The target is a TonB-dependent receptor-like beta-barrel domain-containing protein from Hyphomicrobiaceae, possibly a single domain of it: MLFEQRNATFYGVELLGEYDVGSVWRGTWGFDGQYDFVHAKFDNGEYVPRMPPHRLGGGVYYRDSTWFARVGLLHAFEQTQVAPDELTTPGYTLLNAELAYVVKTQPGPSGFAPTMLIGLKGDNLLDEQVLNSASFKRREGVLESGANVRLFGSLRF

The starting design is a 64-residue minibinder: GEEEPLDPELRRYIPDDPDAKYYILFPITFNFHRDPDDPDDIEIETSVSIYFYNKDTDRLYRLN

A model of the two together, with the target as the first chain:
């Protein structure tokens, strides 16, 4: 492996937003959105390797004092701004979903009243083949990730 | 343990309780990998983390 340090210019944008549309059941539903990218170029005009693609996403959520639920899509555009020894990566679209539940307890005689959250998050639920342009692997074309499921827990005490 | 700032993705899983200061966070991640030479062979990579979170400092401390 040959390492070379050069001056580079980095800049990027990350836009995130939520908009509550209205009430349903015991809570609120709405839409969210995101758009992000990073631009990086060396002083000689070559692109910095392993930069992430532009991404555009959005979803529908519901929340109340007990539940949170969301389904969304994240689209990564084709990455063509690559280093000279780097392959372009195709675009892809990920389906993501999330469900969380909050348990609140009554205080006991000691005043102890823990709050617990349990959540389940799925990313890339359609198991789309993804070439991650930000990978640290040297060879292009190796599949980086597939579907994953994450179980979260938190306990306040 | 190591001290680190709260990962923004974990913030959603901290209940909104103005009186709370301390939390234990225990994310468990299951990554599903398919062998390209045998698509019926699904490997599951499991990762377990346990954190102590101090809301006043906004810092995580890994417990495992």
């Amino acid at each position: 492996m040959l390492f070379e340090q050069r001056n580079a210019t980095f800049y990027g944008v990350e836009l995130l937003g939520e908009y509550d549309v209205g009430s349903v059941w015991r809570g609120t539903w709405g839409f969210d959105g995101q758009y992000d990218f990073v631009h990086a170029k060396f002083d000689n005009g070559e692109y910095v390797p392993r930069m992430p693609p532009h991404r555009l996403g959005g979803g529908v959520y519901y929340r109340d004092s007990t539940w949170f639920a969301r389904v969304g899509l994240l689209h990564a555009f084709e990455q063509t701004q690559v280093a000279p020894d780097e392959l372009t990566t195709p675009g892809y679209t990920l389906l993501n979903a999330e469900l969380a539940y909050v348990v609140k307890t009554q205080p006991g005689p000691s005043g102890f009243a823990p709050t617990m959250l349990i959540g389940l998050k799925g990313d890339n639920l359609l198991d789309e083949q993804v070439l991650n342009s930000a990978s640290f692997k040297r060879r292009e074309g190796v599949l980086e990730s597939g579907a994953n499921v994450r179980l979260f827990g938190s306990l306040r005490f | 343990g190591e001290e680190e700032p709260l990962d923004p993705e974990l913030r959603r899983y901290i209940p909104d309780d103005p009186d709370a200061k301390y939390y234990i966070l225990f994310p468990i991640t299951f990554n599903f990998h398919r062998d390209p030479d045998d698509p019926d062979d699904i490997e599951i990579e499991t990762s377990v983390s346990i954190y102590f979170y101090n809301k006043d400092t906004d810092r995580l401390y890994r417990l495992n």

The site lies mainly along the target's C-terminal stretch, L143 to F157, with some residues from neighboring strands and loops. All structures and binding effects here are predictions and may be mistaken. The starting design, which is the running best at the outset, has no reliably modelled position on the target.

What does Y22V/L25V, in the binder's first strand, do? Predicted affinity is about the same. Both side chains shrink to valine, which suits a strand, but the mutant still finds no definite placement, so there are no contacts to compare.

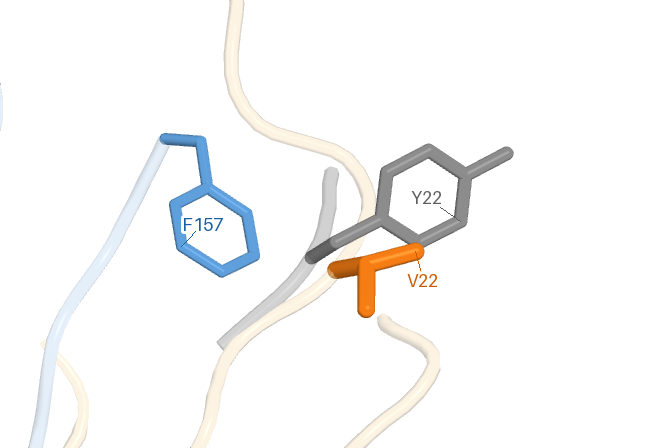
Y22V is shown near target F157, with the old side chain gray, the new one orange and target residues blue. Here and below, any dashes link polar atoms that lie close in one sampled model; a bond that most other predictions lack is treated as absent in the text.

How does R12S/Y23W/F52L fare? The predicted effect is neutral. The binder loses a positive charge from its helix, gains a larger ring in its first strand and loses a ring from its second, yet its position remains uncertain.

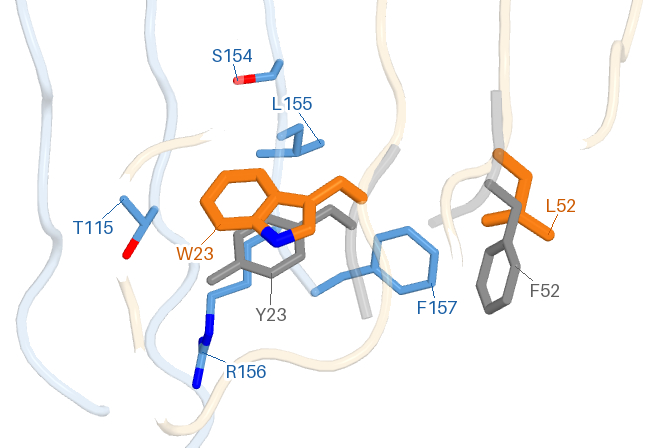
Y23W and F52L are shown with target T115 and S154 through F157.

What follows from Y13R/F32L? Predicted affinity is lower. Aromatic rings in the helix and first strand give way to a charged and an aliphatic side chain. Neither design docks convincingly, so contacts cannot explain the drop.

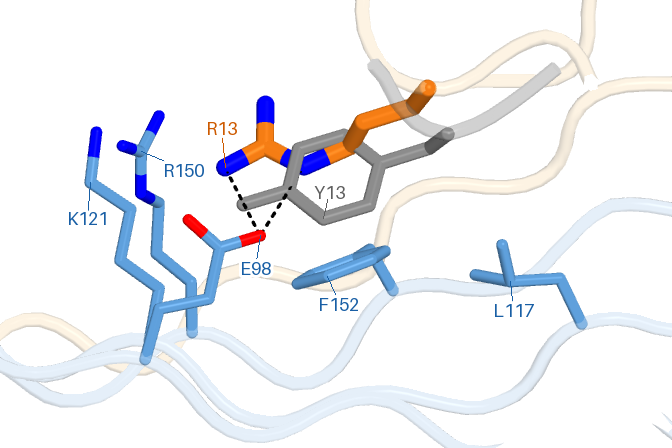
Y13R is shown with target E98, L117, K121, R150 and F152.

How does F26M/I28Y compare with the running best? Its predicted effect is negative. The first strand trades a ring for a flexible chain and a branched side chain for a ring, but without a settled complex the cause is unclear.

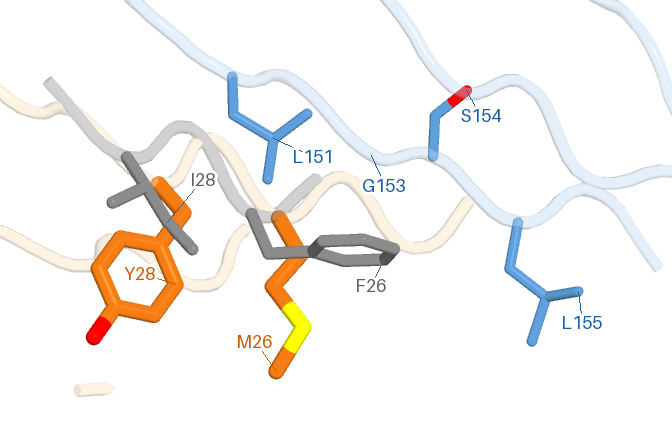
F26M and I28Y are shown with target L151, G153, S154 and L155.

What does Y13K do alone? It lowers predicted affinity. The placement is still unresolved, but this single mutation shows that tyrosine is preferred to lysine at this helix position in the starting design.

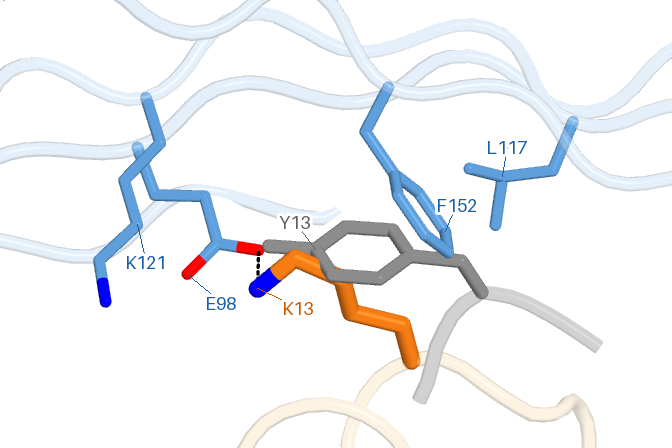
Y13K is shown with target E98, L117, K121 and F152.

And Y13R/F30A? The predicted effect is negative, again with no dependable docking. Removing the first strand's F30 ring may matter, though every mutant with a positive charge at binder position 13 has fallen behind, suggesting a shared cause.

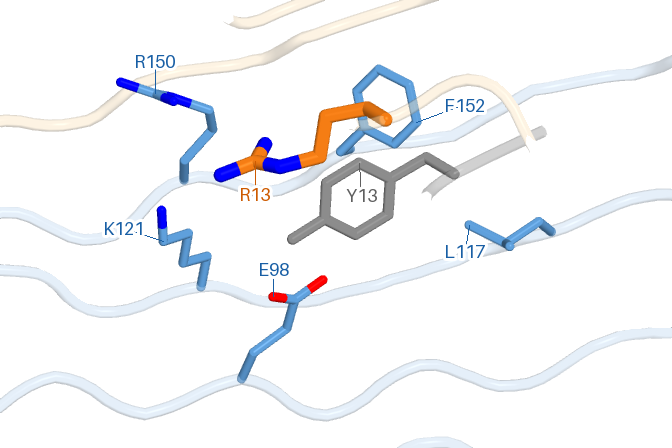
Y13R is shown among target E98, L117, K121, R150 and F152.

What happens with P27E, in the middle of the first strand? Predicted affinity is far higher, and this mutant becomes the running best. A well-defined complex appears, with binder E27 lying against target R150 and forming a salt bridge to it. The binder's strand pairs with the target's last strand through backbone hydrogen bonds. Proline lacks an amide hydrogen and distorts strands, so the mutation probably both regularizes the pairing strand and supplies a complementary charge.

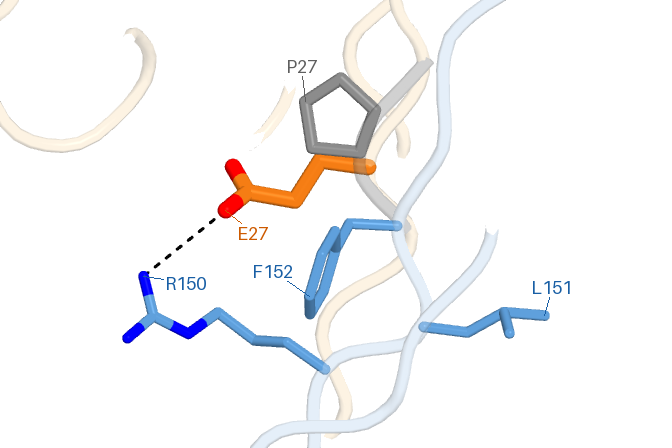
P27E is shown with target R150, L151 and F152.

With E27 in place, what does Y23W/I24A do? The predicted effect is positive, and both mutations are carried forward. Binder Y23 touched only target R156, whereas the broader tryptophan also covers T115, S154 and L155. Binder A24 retains isoleucine's backbone hydrogen bond to target L155 and its contact with F157. The added coverage makes tryptophan the likelier contributor, although the pair was changed together. Y23W brought no gain in the earlier mutant, perhaps because the strand was not yet docked.

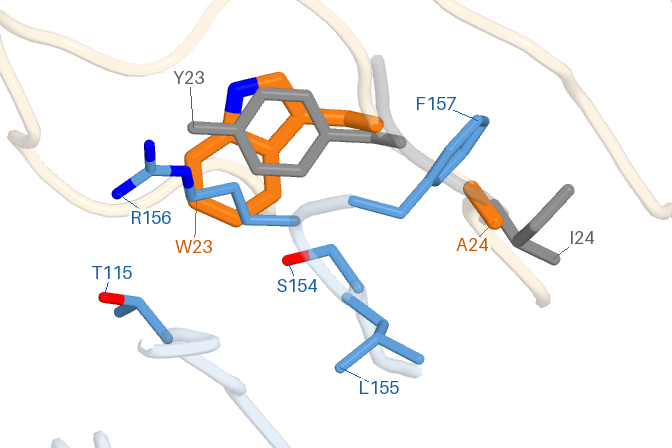
Y23W and I24A are shown with target T115 and S154 through F157.

What comes of L25V/F26Y/T29S, all in the first strand? Predicted affinity changes little, and the running best stays. Binder V25 only grazes target G153 and S154, where leucine rested against S154. Binder Y26 keeps the backbone bond to target G153 but loses phenylalanine's packing along L151 to G153. Meanwhile binder S29 stays against target R150 and adds a hydrogen bond to N148, binder F30 makes a backbone bond to N148, and binder R12 reaches target F68. Gains and losses may cancel.

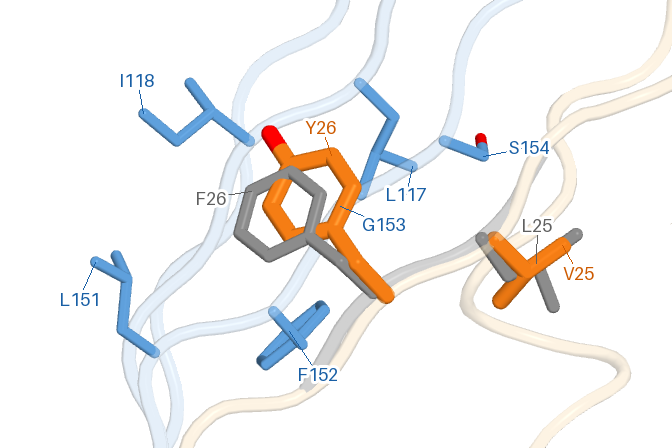
F26Y and L25V are shown with target L117, I118 and L151 through S154.

How does Y13F/L25F/E27K fare? Predicted affinity is far lower. Binder K27 loses the salt bridge to target R150 and lies against F152 instead. Binder F13 still touches target F152 and adds E98, A100 and L117, but the backbone hydrogen bond to S154 disappears. Binder F25 meets target S154 as leucine did. Reversing the charge beside an arginine is a plausible cause, though the helix mutation may contribute.

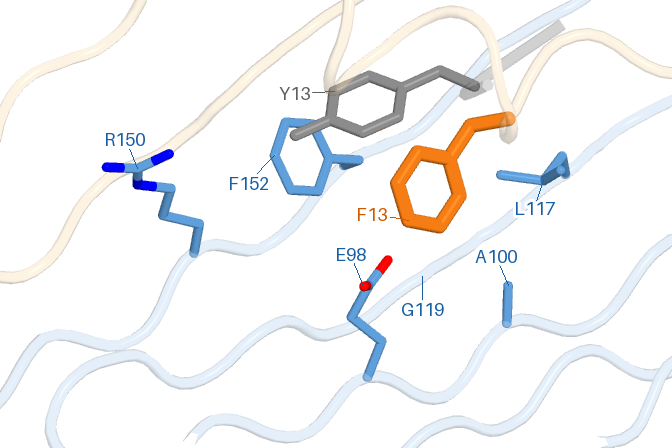
Y13F is shown with target E98, A100, L117, G119, R150 and F152.

What about L25I/E27K? The predicted effect is negative. Binder K27 touches target R150 but cannot form a salt bridge with another positive group, and binder I25 merely brushes target G153 and S154. Valine made similarly light contact in a mutant that held level, so the charge reversal is the stronger suspect.

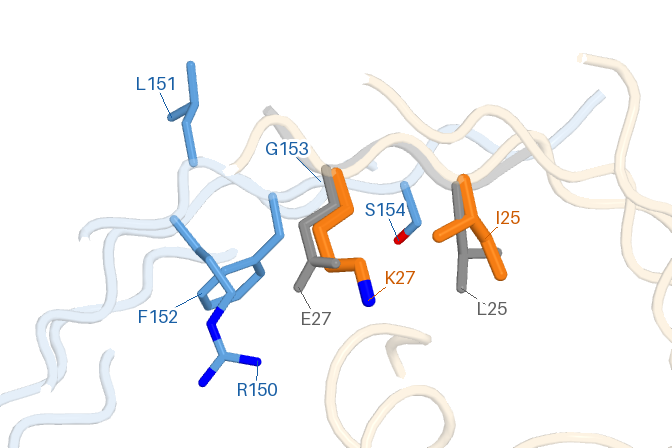
E27K and L25I are shown with target R150 through S154.

What is the effect of E27I/I28Y/R34E, along the first strand? Predicted affinity ends up much lower. Binder I27 rests against target R150 without pairing with its charge. Binder Y28 keeps the backbone bond to target L151 but loses isoleucine's packing there, and binder L25 leaves target S154. Binder R34 had a salt bridge to target D127; glutamate puts a like charge beside it, despite gaining a hydrogen bond to target Q129. Any of these losses could matter.

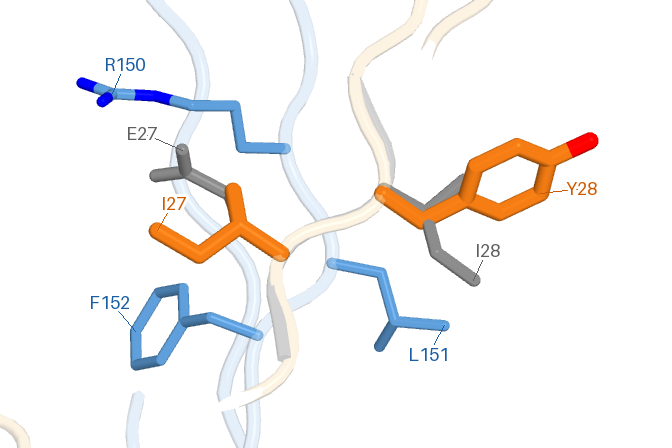
I28Y and E27I are shown with target R150, L151 and F152.

Where does W23Y/A24V/E27Y leave the design? The predicted effect is strongly negative. Binder Y23 again reaches only target R156, while V24 keeps alanine's contacts. Binder Y27 lies against target R150 and F152, with no salt bridge. Binder P15, F26 and T29 also lose packing against target V102, L151 and R150, respectively. The smaller ring at 23 and the missing acid at 27 probably loosen the interface together.

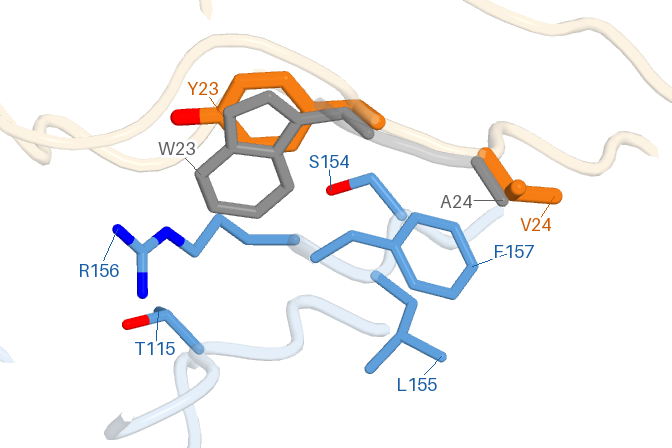
W23Y and A24V are shown with target T115 and S154 through F157.

What does A24I/S49R do? Predicted affinity is essentially unchanged, so neither mutation is kept. Binder I24 makes the same backbone bond to target L155 and the same contact with F157 as alanine. Position 49, in the binder's second strand, has no lasting target contact with either residue. This supports the inference that tryptophan drove the gain from Y23W/I24A.

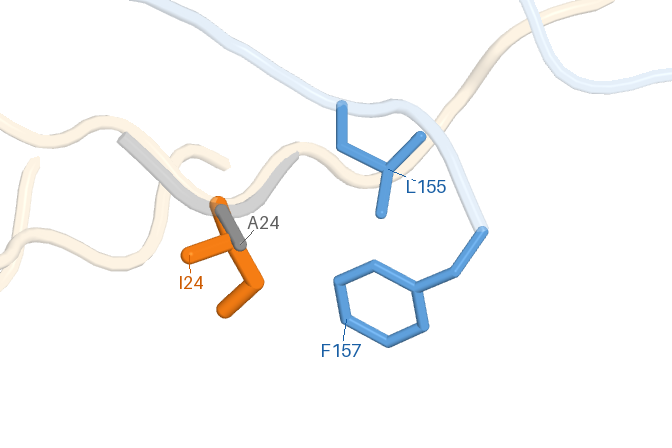
A24I is shown with target L155 and F157.

How does E9D/T29I compare? Its predicted effect is neutral, and the running best stands. In the binder's helix, E9 forms salt bridges to target K121 and R150 that the shorter aspartate does not maintain. Binder I29 sits against target R150, as threonine did. The contacts do not explain why the loss costs so little, but evidently not every salt bridge is essential.

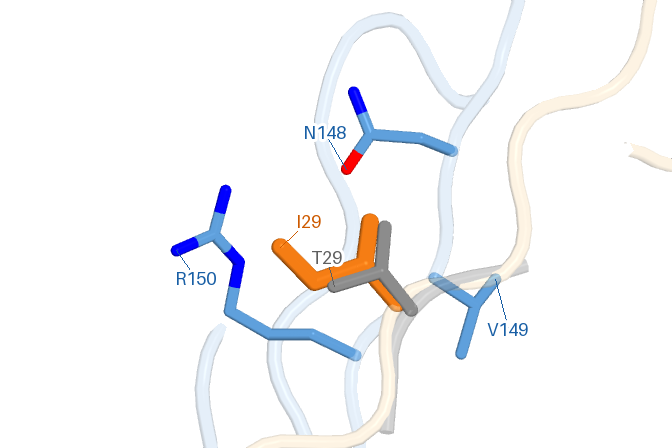
T29I is shown with target N148, V149 and R150.

What results from T29D/H33Y/L60V? Predicted affinity is higher, and this becomes the running best. Binder D29 keeps threonine's contact with target R150, adds a salt bridge to it and hydrogen-bonds to N148. Further along the strand, binder Y33 settles against target L143 and S145, where histidine had no steady partner. Position 60, in the binder's third strand, stays clear of the target. Binder Y13 also gains a hydrogen bond to target R150, and binder D35 meets target L143. Serine and isoleucine at 29 appeared only in neutral mutants, so the charge may help, but its share cannot be separated from that of the other mutations.

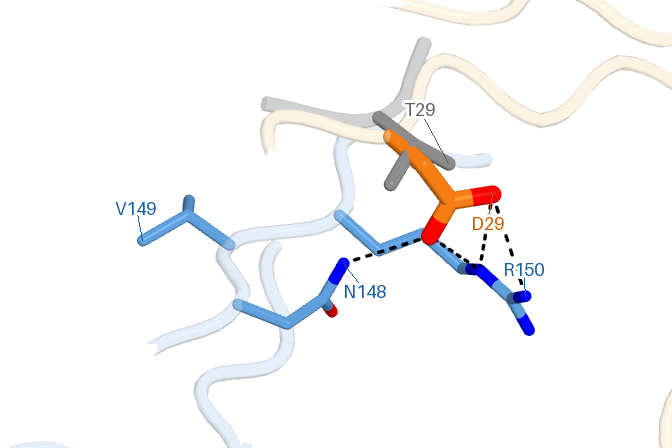
T29D is shown with target N148, V149 and R150.

What does Y22D/W23K/R34Q, at the two ends of the first strand, do? Predicted affinity is far lower, and the complex is no longer reliably modelled. Binder Y22 had paired with the backbone of target F157 and lain against that residue, while W23 covered target T115 and S154 to R156. Binder R34 had held target D127 by a salt bridge and E144 by a backbone bond. Replacing both rings with charged side chains while neutralizing the arginine probably weakens both ends of the strand.

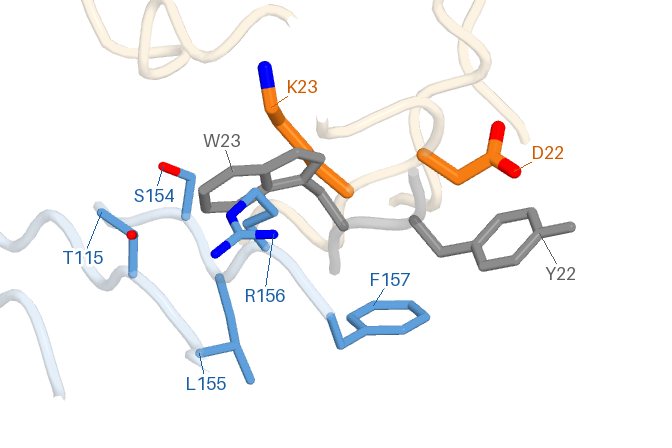
W23K and Y22D are shown with target T115 and S154 through F157.

The overall best carries Y23W/I24A/P27E/T29D/H33Y/L60V, with predicted affinity far higher than at the start: GEEEPLDPELRRYIPDDPDAKYWALFEIDFNFYRDPDDPDDIEIETSVSIYFYNKDTDRVYRLN

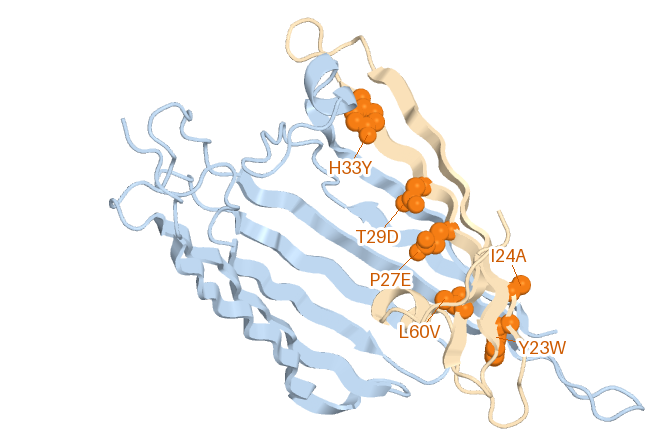
The whole final complex is shown with the target pale blue, the binder pale orange and side chains that differ from the start as orange spheres.

For this target, the predictions favor a continuous binder strand, residues 22 to 34, paired backbone to backbone with the target from F157 back to E144. The clearest preference is glutamate at binder position 27, facing target R150. Tryptophan at 23 appears to suit the patch around target T115 and R156, while aspartate at 29 and tyrosine at 33 are favored in combination. Binder Y13 against target F152, Y22 against F157, I28 against L151 and R34 beside D127 are worth retaining, on less direct evidence. Position 24 accepts alanine or isoleucine, and positions 9, 25 and 49 seem tolerant of some change. The predictions argue against proline in the pairing strand, losing the acid at 27, a positive charge at 13, an acid facing target D127, and replacing the rings at 22 and 23 with charged side chains.